Substitutions in a nanobody directed at a Luteimonas acetyltransferase

The target was a GNAT superfamily N-acetyltransferase from an unclassified Luteimonas, or possibly one domain of it. The site lay where a helical surface meets a set of beta strands.

Target sequence: MPALEIVPLQWVIEDAGVLIGGLSAELYLGWLSIHVLWVDEAVRHRGFGTRLLRHAEDAARAQGAHAAFLDTFDWQALAFYRRHGYACFGTLDDFPPGHTRHFLRKSLVAVDAPP

Starting nanobody (VHH) sequence: QVQLVESGGGSVQAGGSLRLSCAASGNTPLLSLVGWFRQGPGKEREGVASILTFLDLTYYTDSVKGRFTISQDNAKNTIYLQMNSLKPEDTAMYFCAGSSYGVRNTLDPAYYDYWGRGTQVTVSS

Predicted complex (target, then binder):
């Protein structure tokens, strides 16, 4: 059985003492599991979300992670994650009714890509 | 293991300038937060400036605002503290500190995991 050490990862963006974003995740079993990525609407599209996501991926890679995964709802930031190389590997339809929950993954290294 | 190495300290007259550098060496985790701290004679260590490296977002203690600038050079993996309009009160041992996880942009030393040995700055009147 592989070692089951869970490393919580958290970054908080403060500007002049005001919280404007953050990322919360866990690292274990060689994967980065992203739970929350949030950037305040007033500073959205300034690239903070992209930089925060890339930084979390880099930090996970430096600790030996080979992949990342997350889930998101169809009304959330699906397009954002797809632009950053996350690919859907599963869905739950009607969760809630009339909507779809997407499960996305990304390789952080090119080690296990099948030919 | 992470090794933070400060350089650029020295002696200068009041009103002068110095530029401190902090370089990470060895098997360095990705640093998310870097800060400069100082400890003057008979005083407690205090935070001076910090930067969230991935956002280039800075924070300063009030006594140095407008005089000190923290910055980074990603190509050299180096963090700088430019100290202008130096005062005798700025005389201290200056420490670079860093953290990779559980971070926020702060001058609270409890959020810093890695510490350099320090470089002396002396400002004469």

All structures and changes in binding described here were predicted by computation, and none was measured. Residues are numbered sequentially along each chain, without an antibody numbering scheme.

In the starting model, the binder's CDR1 lay against target His55, Asp58 and Ala59. CDR2 covered a largely hydrophobic patch that included target Trp11, Ile13, Phe48 and Leu52, while CDR3 ran along the strand carrying target Gln10 to Glu14. Each trial was built on, and compared with, the best design so far, called the parent sequence.

The first trial combined L55Y, L57Y and G102A, and was predicted to be strongly deleterious. Binder Leu55 had packed against target Ile13, Phe48 and Arg51, Leu57 had rested on target Asp15, and Gly102 had made a backbone hydrogen bond with target Gln10. The variant could not be placed reliably. Two tyrosines may have crowded CDR2, but their effect could not be separated from that of the alanine.

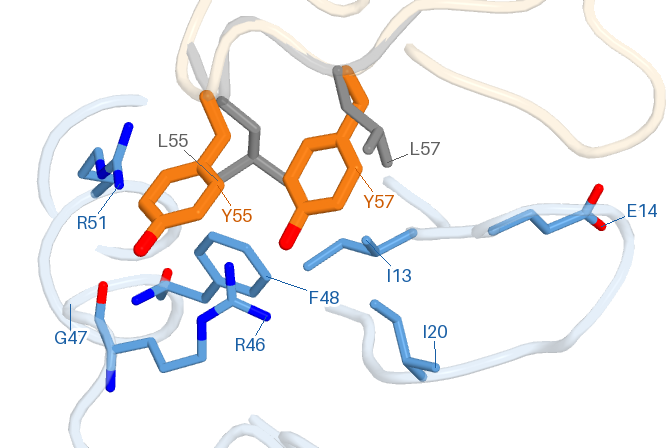
L55Y and L57Y are overlaid on the parent pose near target Ile13, Phe48 and Arg51, with old side chains in gray, new ones in orange and target residues in blue. These views use one predicted model apiece and draw its polar contacts as dashes; the description keeps to bonds found in a majority of the models.

In the second trial, L30T with Y101I was also predicted to be strongly deleterious. Binder Leu30 had lain against target His55, Asp58 and Ala59, and Tyr101 had bridged target Leu9 and Gln63, hydrogen bonding to the latter. No dependable binding geometry emerged, so it remained unclear which change mattered more.

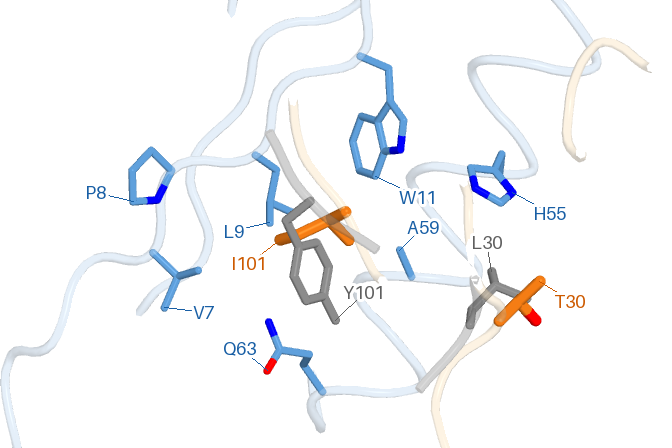
Y101I and L30T are overlaid on the parent pose beside target Leu9, His55, Ala59 and Gln63.

The third trial made V103S alone, with a strongly deleterious predicted effect. Binder Val103 had paired its backbone with target Gln10 and Val12 and packed against Trp11. Serine can make the same backbone bonds, yet the variant found no convincing pose. A likely reason was that this stretch of CDR3 no longer offered Trp11 a hydrophobic side chain.

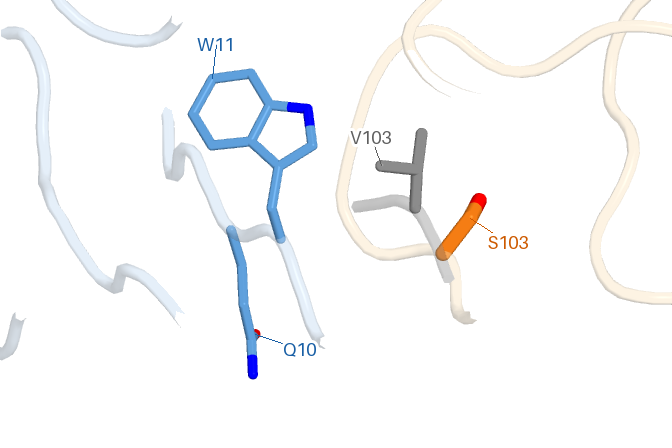
V103S is shown with target Gln10 and Trp11.

The fourth trial paired G102V with V103S and was predicted to be strongly beneficial. The pose shifted, and binder Val102 took over the former role of Val103, bonding to the backbone of target Gln10 and Val12 and packing against Trp11. Ser103 only grazed target Val12. In CDR1, Asn27 gained a hydrogen bond to the backbone of target Ala62, Pro29 met target Asp58, and Leu30 exchanged target His55 for Gln63, against which binder Tyr101 no longer packed.

Set beside the third trial, this isolated G102V as the change that rescued V103S. Valine suits an extended backbone and can cover an indole ring, and the loop appeared to need one such residue facing Trp11. Both substitutions entered the parent sequence.

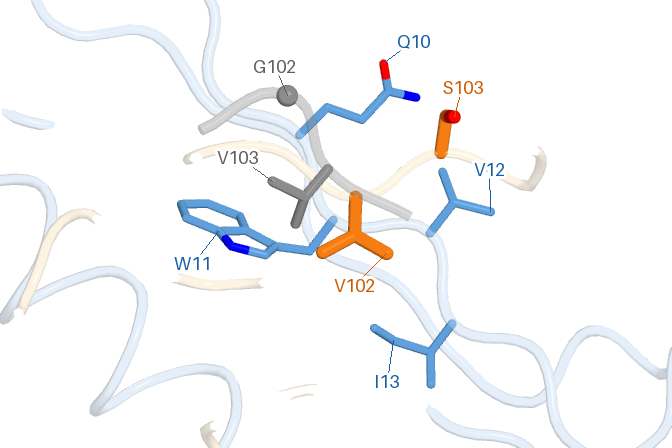
G102V and V103S are shown along target Gln10 to Ile13, with the old binder overlaid on the new pose.

For the fifth trial, L31H, F54Q and R104N together were predicted to be strongly deleterious. Binder Leu31 had only brushed target His55, but Phe54 had sat among target Trp11, Ile13, Leu52 and His55, and Arg104 had formed a salt bridge with target Glu14. The variant had no reliable pose, plausibly because it gave up both an aromatic anchor and a charge pair.

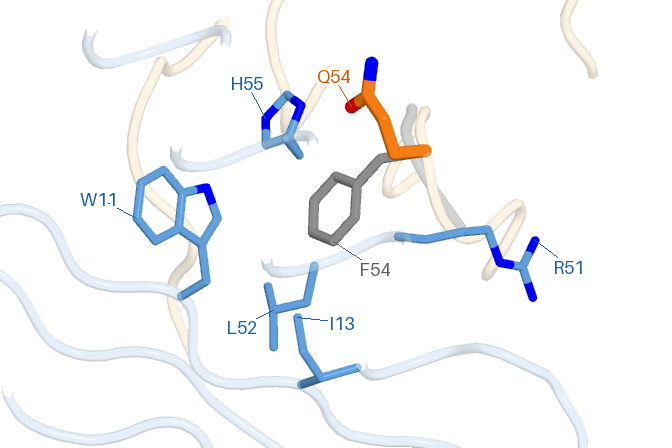
F54Q is overlaid on the parent pose among target Trp11, Ile13, Leu52 and His55.

S100V, the sixth trial, was predicted to be strongly deleterious. Binder Ser100 had scarcely reached target Trp11, whereas Val100 made a backbone hydrogen bond to it. However, the pose shifted, and the recently gained CDR1 contacts with target Asp58, Ala62 and Gln63 disappeared. The local contacts did not explain the penalty, which may have come from repositioning the binder in this sequence background.

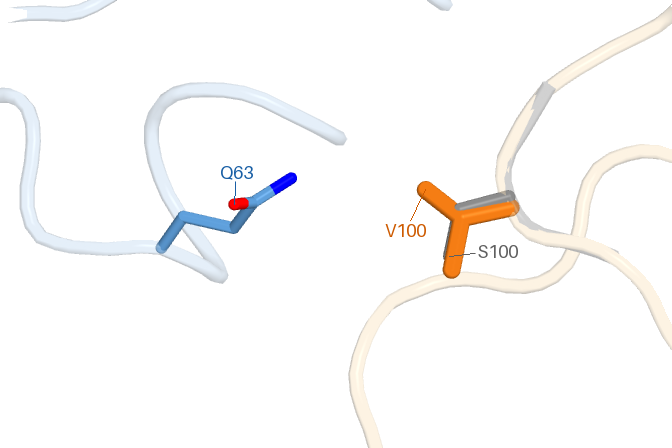
S100V is shown with target Gln63.

The seventh trial introduced S32E, L52I and L55V, a set predicted to be strongly deleterious. Binder Glu32 kept the serine's hydrogen bonds to target Trp11 and His55, and Ile52 still packed against target Ile13. The shorter Val55, however, hardly reached target Ile13, Phe48 and Arg51. The same CDR1 contacts were lost as in the sixth trial, while binder Leu30 returned to target His55. Poorer coverage of the hydrophobic patch was a plausible cause, as was a charged side chain at position 32.

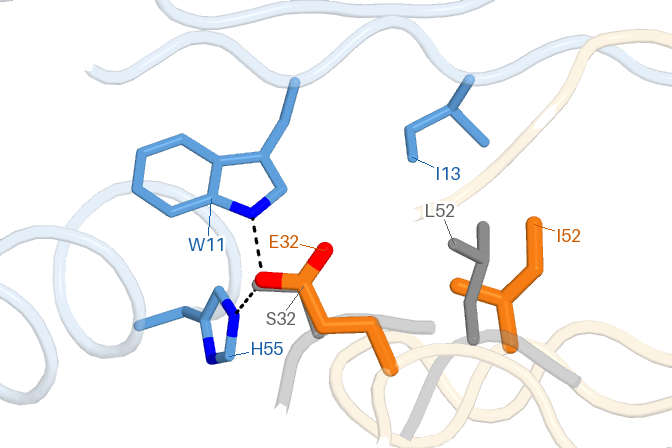
S32E and L52I are shown with target Trp11, Ile13 and His55.

In the eighth trial, L31F, L52V and S103A were predicted to be neutral, and the parent sequence was retained. Binder positions 31 and 103 remained marginal to the interface, and Val52 drew back from target Ile13. CDR1 again lost those contacts, but Leu30 settled against target His55, Asp58 and Ala59. This suggested that CDR1 had more than one acceptable way to lie on the helix.

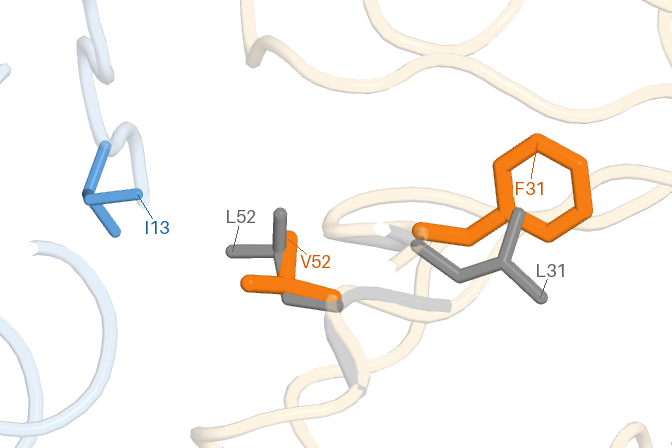
L52V and L31F are shown with target Ile13.

The ninth trial, S32R with L52I and L57F, gave a strongly deleterious prediction. In the parent, binder Ser32 had hydrogen bonded to target Trp11 and His55, while the two leucines had packed against target Ile13 and Asp15, respectively. The variant could not be positioned with confidence. Arginine may have been too large for the serine's place, although it was not tested alone.

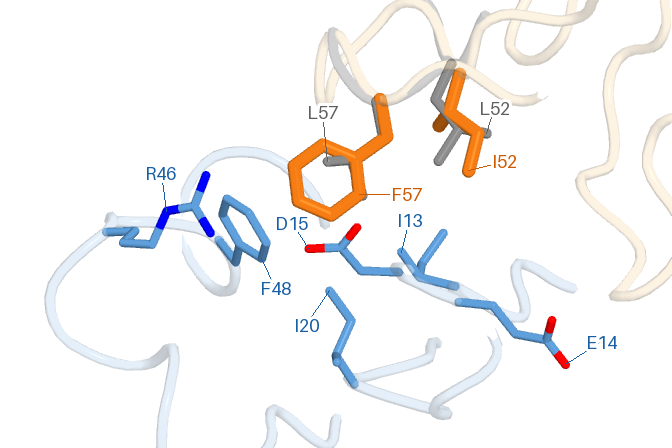
L57F and L52I are overlaid on the parent pose near target Ile13, Glu14 and Asp15.

S32Q and R104N made up the tenth trial and were predicted to be strongly deleterious. No trustworthy pose remained. Glutamine can hydrogen bond, but needs more room than serine beside target Trp11 and His55. Asparagine has neither the charge nor the reach for the salt bridge to target Glu14. Either change could have been responsible.

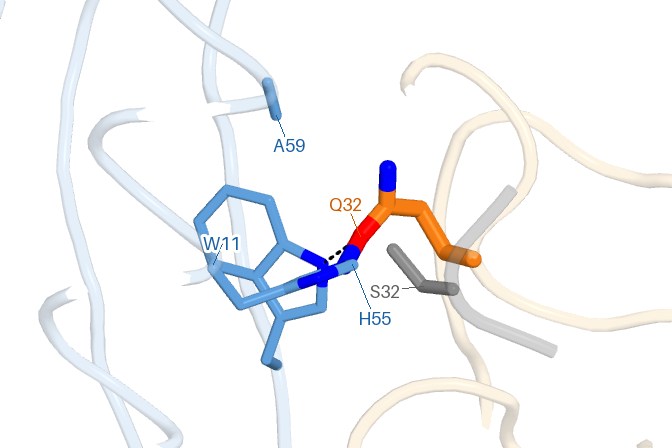
S32Q is shown with target Trp11, His55 and Ala59.

The eleventh trial combined S32I and S103L, again with a strongly deleterious predicted effect. Isoleucine removed the hydroxyl that had bonded to target Trp11 and His55, and leucine added bulk where serine had only skimmed target Val12. With no settled pose to inspect, crowding or lost polarity could only be inferred.

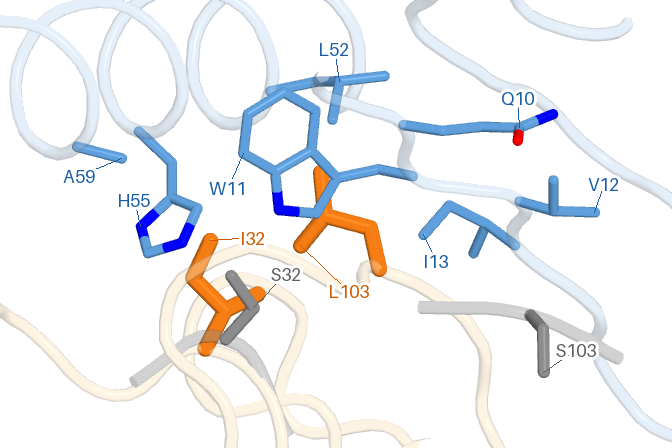
S32I and S103L are overlaid on the parent pose near target Trp11, Val12 and His55.

L30I, tested alone in the twelfth trial, was predicted to be neutral and was not carried forward. Binder Leu30 had packed against target Ala62 and Gln63, and Ile30 met Asp58 and Ala62 instead. Binder Asn27, Pro29 and Phe54 lost contacts with target Ala62, Asp58 and Ile13, respectively. The helix surface appeared to accept either aliphatic shape.

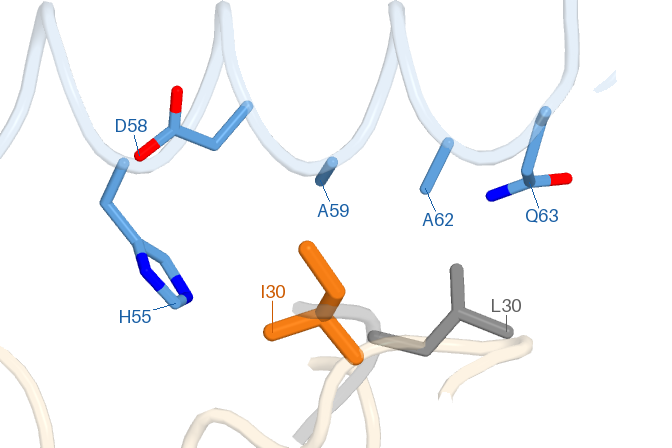
L30I is shown beside target Asp58, Ala62 and Gln63.

The thirteenth trial, P29I with L31T, was predicted to be deleterious. Binder Pro29 had touched target Asp58 and Ala62, whereas Ile29 lay against His55 and Asp58, and Thr31 made no lasting contact. Binder Ser100 gained a backbone hydrogen bond to target Trp11, but Asn27, Phe54 and Leu57 lost contacts with target Ala62, Ile13 and Asp15, respectively. The CDR1 changes may thus have loosened CDR2 as well.

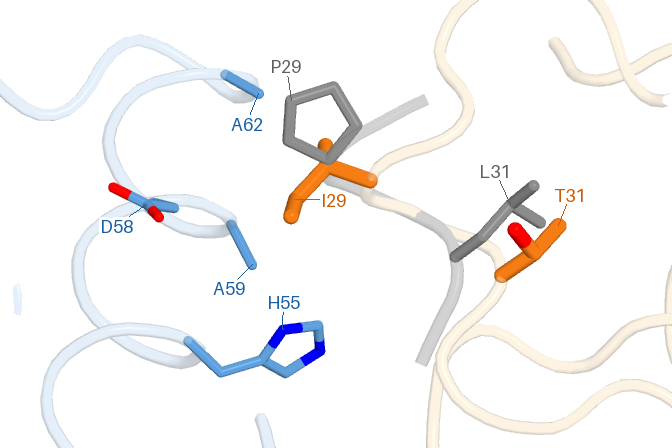
P29I and L31T are shown with target His55, Asp58 and Ala62.

For L30V, S32T and F54L, the fourteenth trial, the prediction was strongly deleterious. The binder adopted a different pose, in which all three positions left the helix. Val30 grazed target Pro8, Thr32 hydrogen bonded to target Gln10, and Leu54 packed against Pro8 instead of the patch around Trp11. Substitutions that each looked conservative had together relocated the interface.

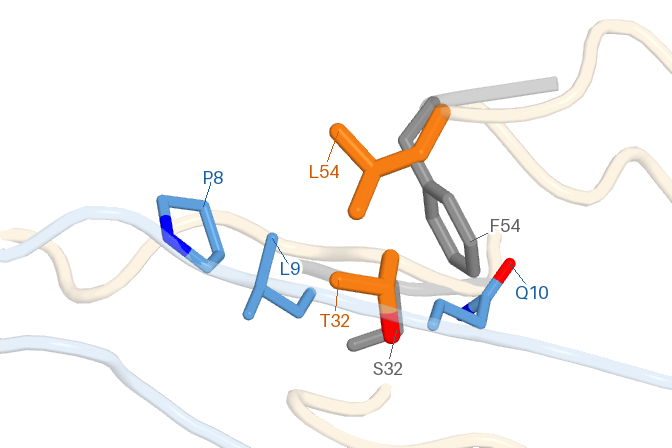
F54L and S32T are shown near target Pro8, Leu9 and Gln10, with the old binder overlaid on the new pose.

The fifteenth trial made Y101N, which was predicted to be beneficial. Binder Tyr101 had packed against target Leu9 and hydrogen bonded to the backbone of Pro8. Asn101 bonded to the backbone of target Gln10 instead, and binder Ser100 gained a backbone bond to target Trp11, although Pro29 lost target Asp58. The short amide probably let CDR3 fit the strand more closely. Y101N joined the parent sequence.

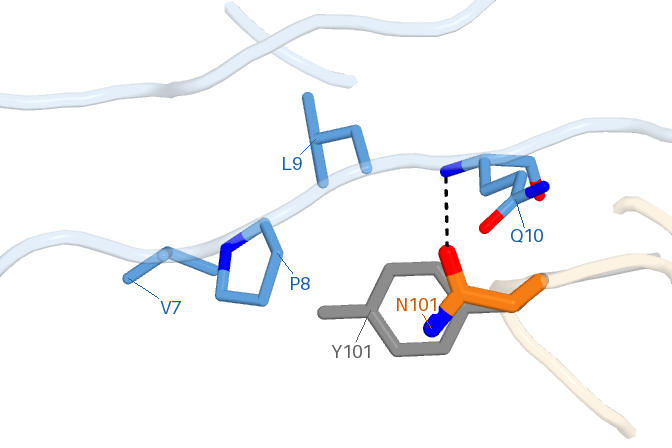
Y101N is shown with target Pro8, Leu9 and Gln10.

In the sixteenth trial, P29A, L52I and S100V were together predicted to be beneficial. Binder position 29 moved from target Ala62 to Asp58, Ile52 kept the contact with target Ile13, and Val100 kept the backbone bond to target Trp11. Binder Leu30, Phe54 and Leu55 gained packing against target Ala62, Arg51 and Leu52, respectively. Binder Asn27 lost its bond to target Ala62, and Ser32 retained only its hydrogen bond to target His55.

Fuller packing may have outweighed these losses, but no single substitution could be credited. S100V had been deleterious alone in the earlier prediction, so its effect probably depended on context, perhaps on the neighboring Asn101. All three were carried forward.

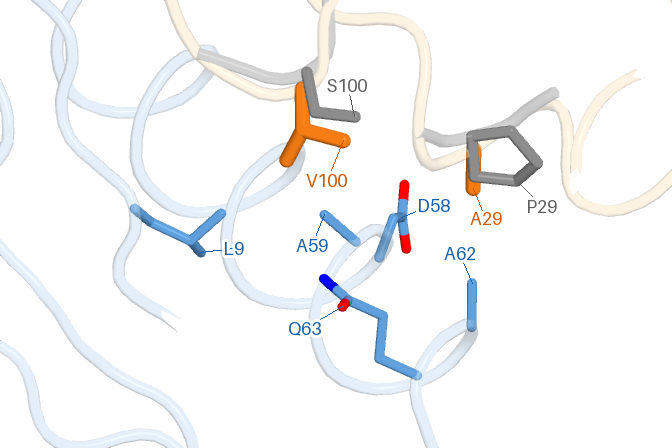
P29A and S100V are shown with target Leu9, Asp58, Ala62 and Gln63.

The seventeenth trial, F54S, was predicted to be strongly deleterious. Binder Phe54 had spanned target Trp11 and Ile13 on the strand and Arg51, Leu52 and His55 on the helix. With serine there, no credible pose was found. As a single substitution, this gave direct support to the inference that the ring anchored the interface.

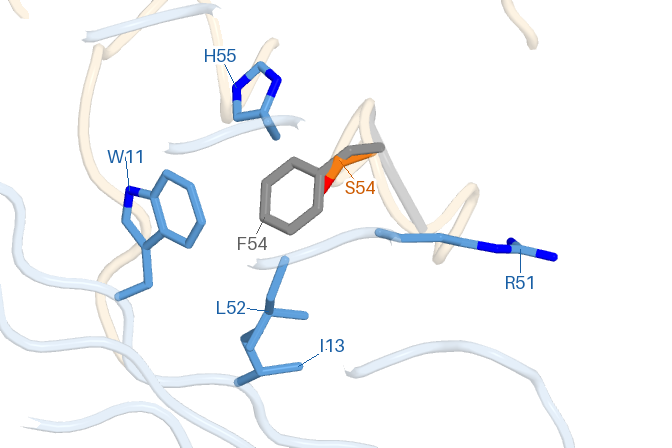
F54S is overlaid on the parent pose among target Trp11, Ile13, Arg51, Leu52 and His55.

The best design came from the sixteenth trial. It carried P29A, L52I, S100V, Y101N, G102V and S103 from V103S, a combination predicted to be strongly beneficial relative to the start, and its interface was modelled with confidence.

Final sequence: QVQLVESGGGSVQAGGSLRLSCAASGNTALLSLVGWFRQGPGKEREGVASIITFLDLTYYTDSVKGRFTISQDNAKNTIYLQMNSLKPEDTAMYFCAGSVNVSRNTLDPAYYDYWGRGTQVTVSS

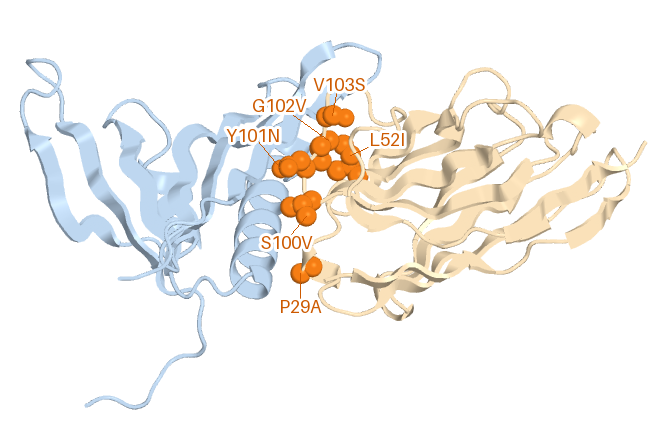
The final complex is shown with the target in pale blue, the binder in pale orange and side chains that differ from the start as orange spheres.

Overall, the predictions favored a binder that covered the hydrophobic patch between strand and helix while pairing with the strand's backbone. The patch was served by an aromatic ring at binder position 54, a leucine at 55 and an aliphatic residue at 52. Along target Gln10 to Val12, the preferred CDR3 had a short amide at 101, a valine at 102 against target Trp11, and a small residue at 103. Binder Arg104 supplied the positive charge for target Glu14, whose backbone also bonded to binder Tyr59. On the helix, the models favored serine at binder position 32, bonded to target His55, and accepted leucine or isoleucine at 30.

The predictions most clearly argued against a small polar residue at binder position 54 and against leaving target Trp11 without a valine from position 102 or 103. Replacing binder Ser32, Leu55, Leu57 or Arg104 was also disfavored, though these were changed only in combination with other substitutions.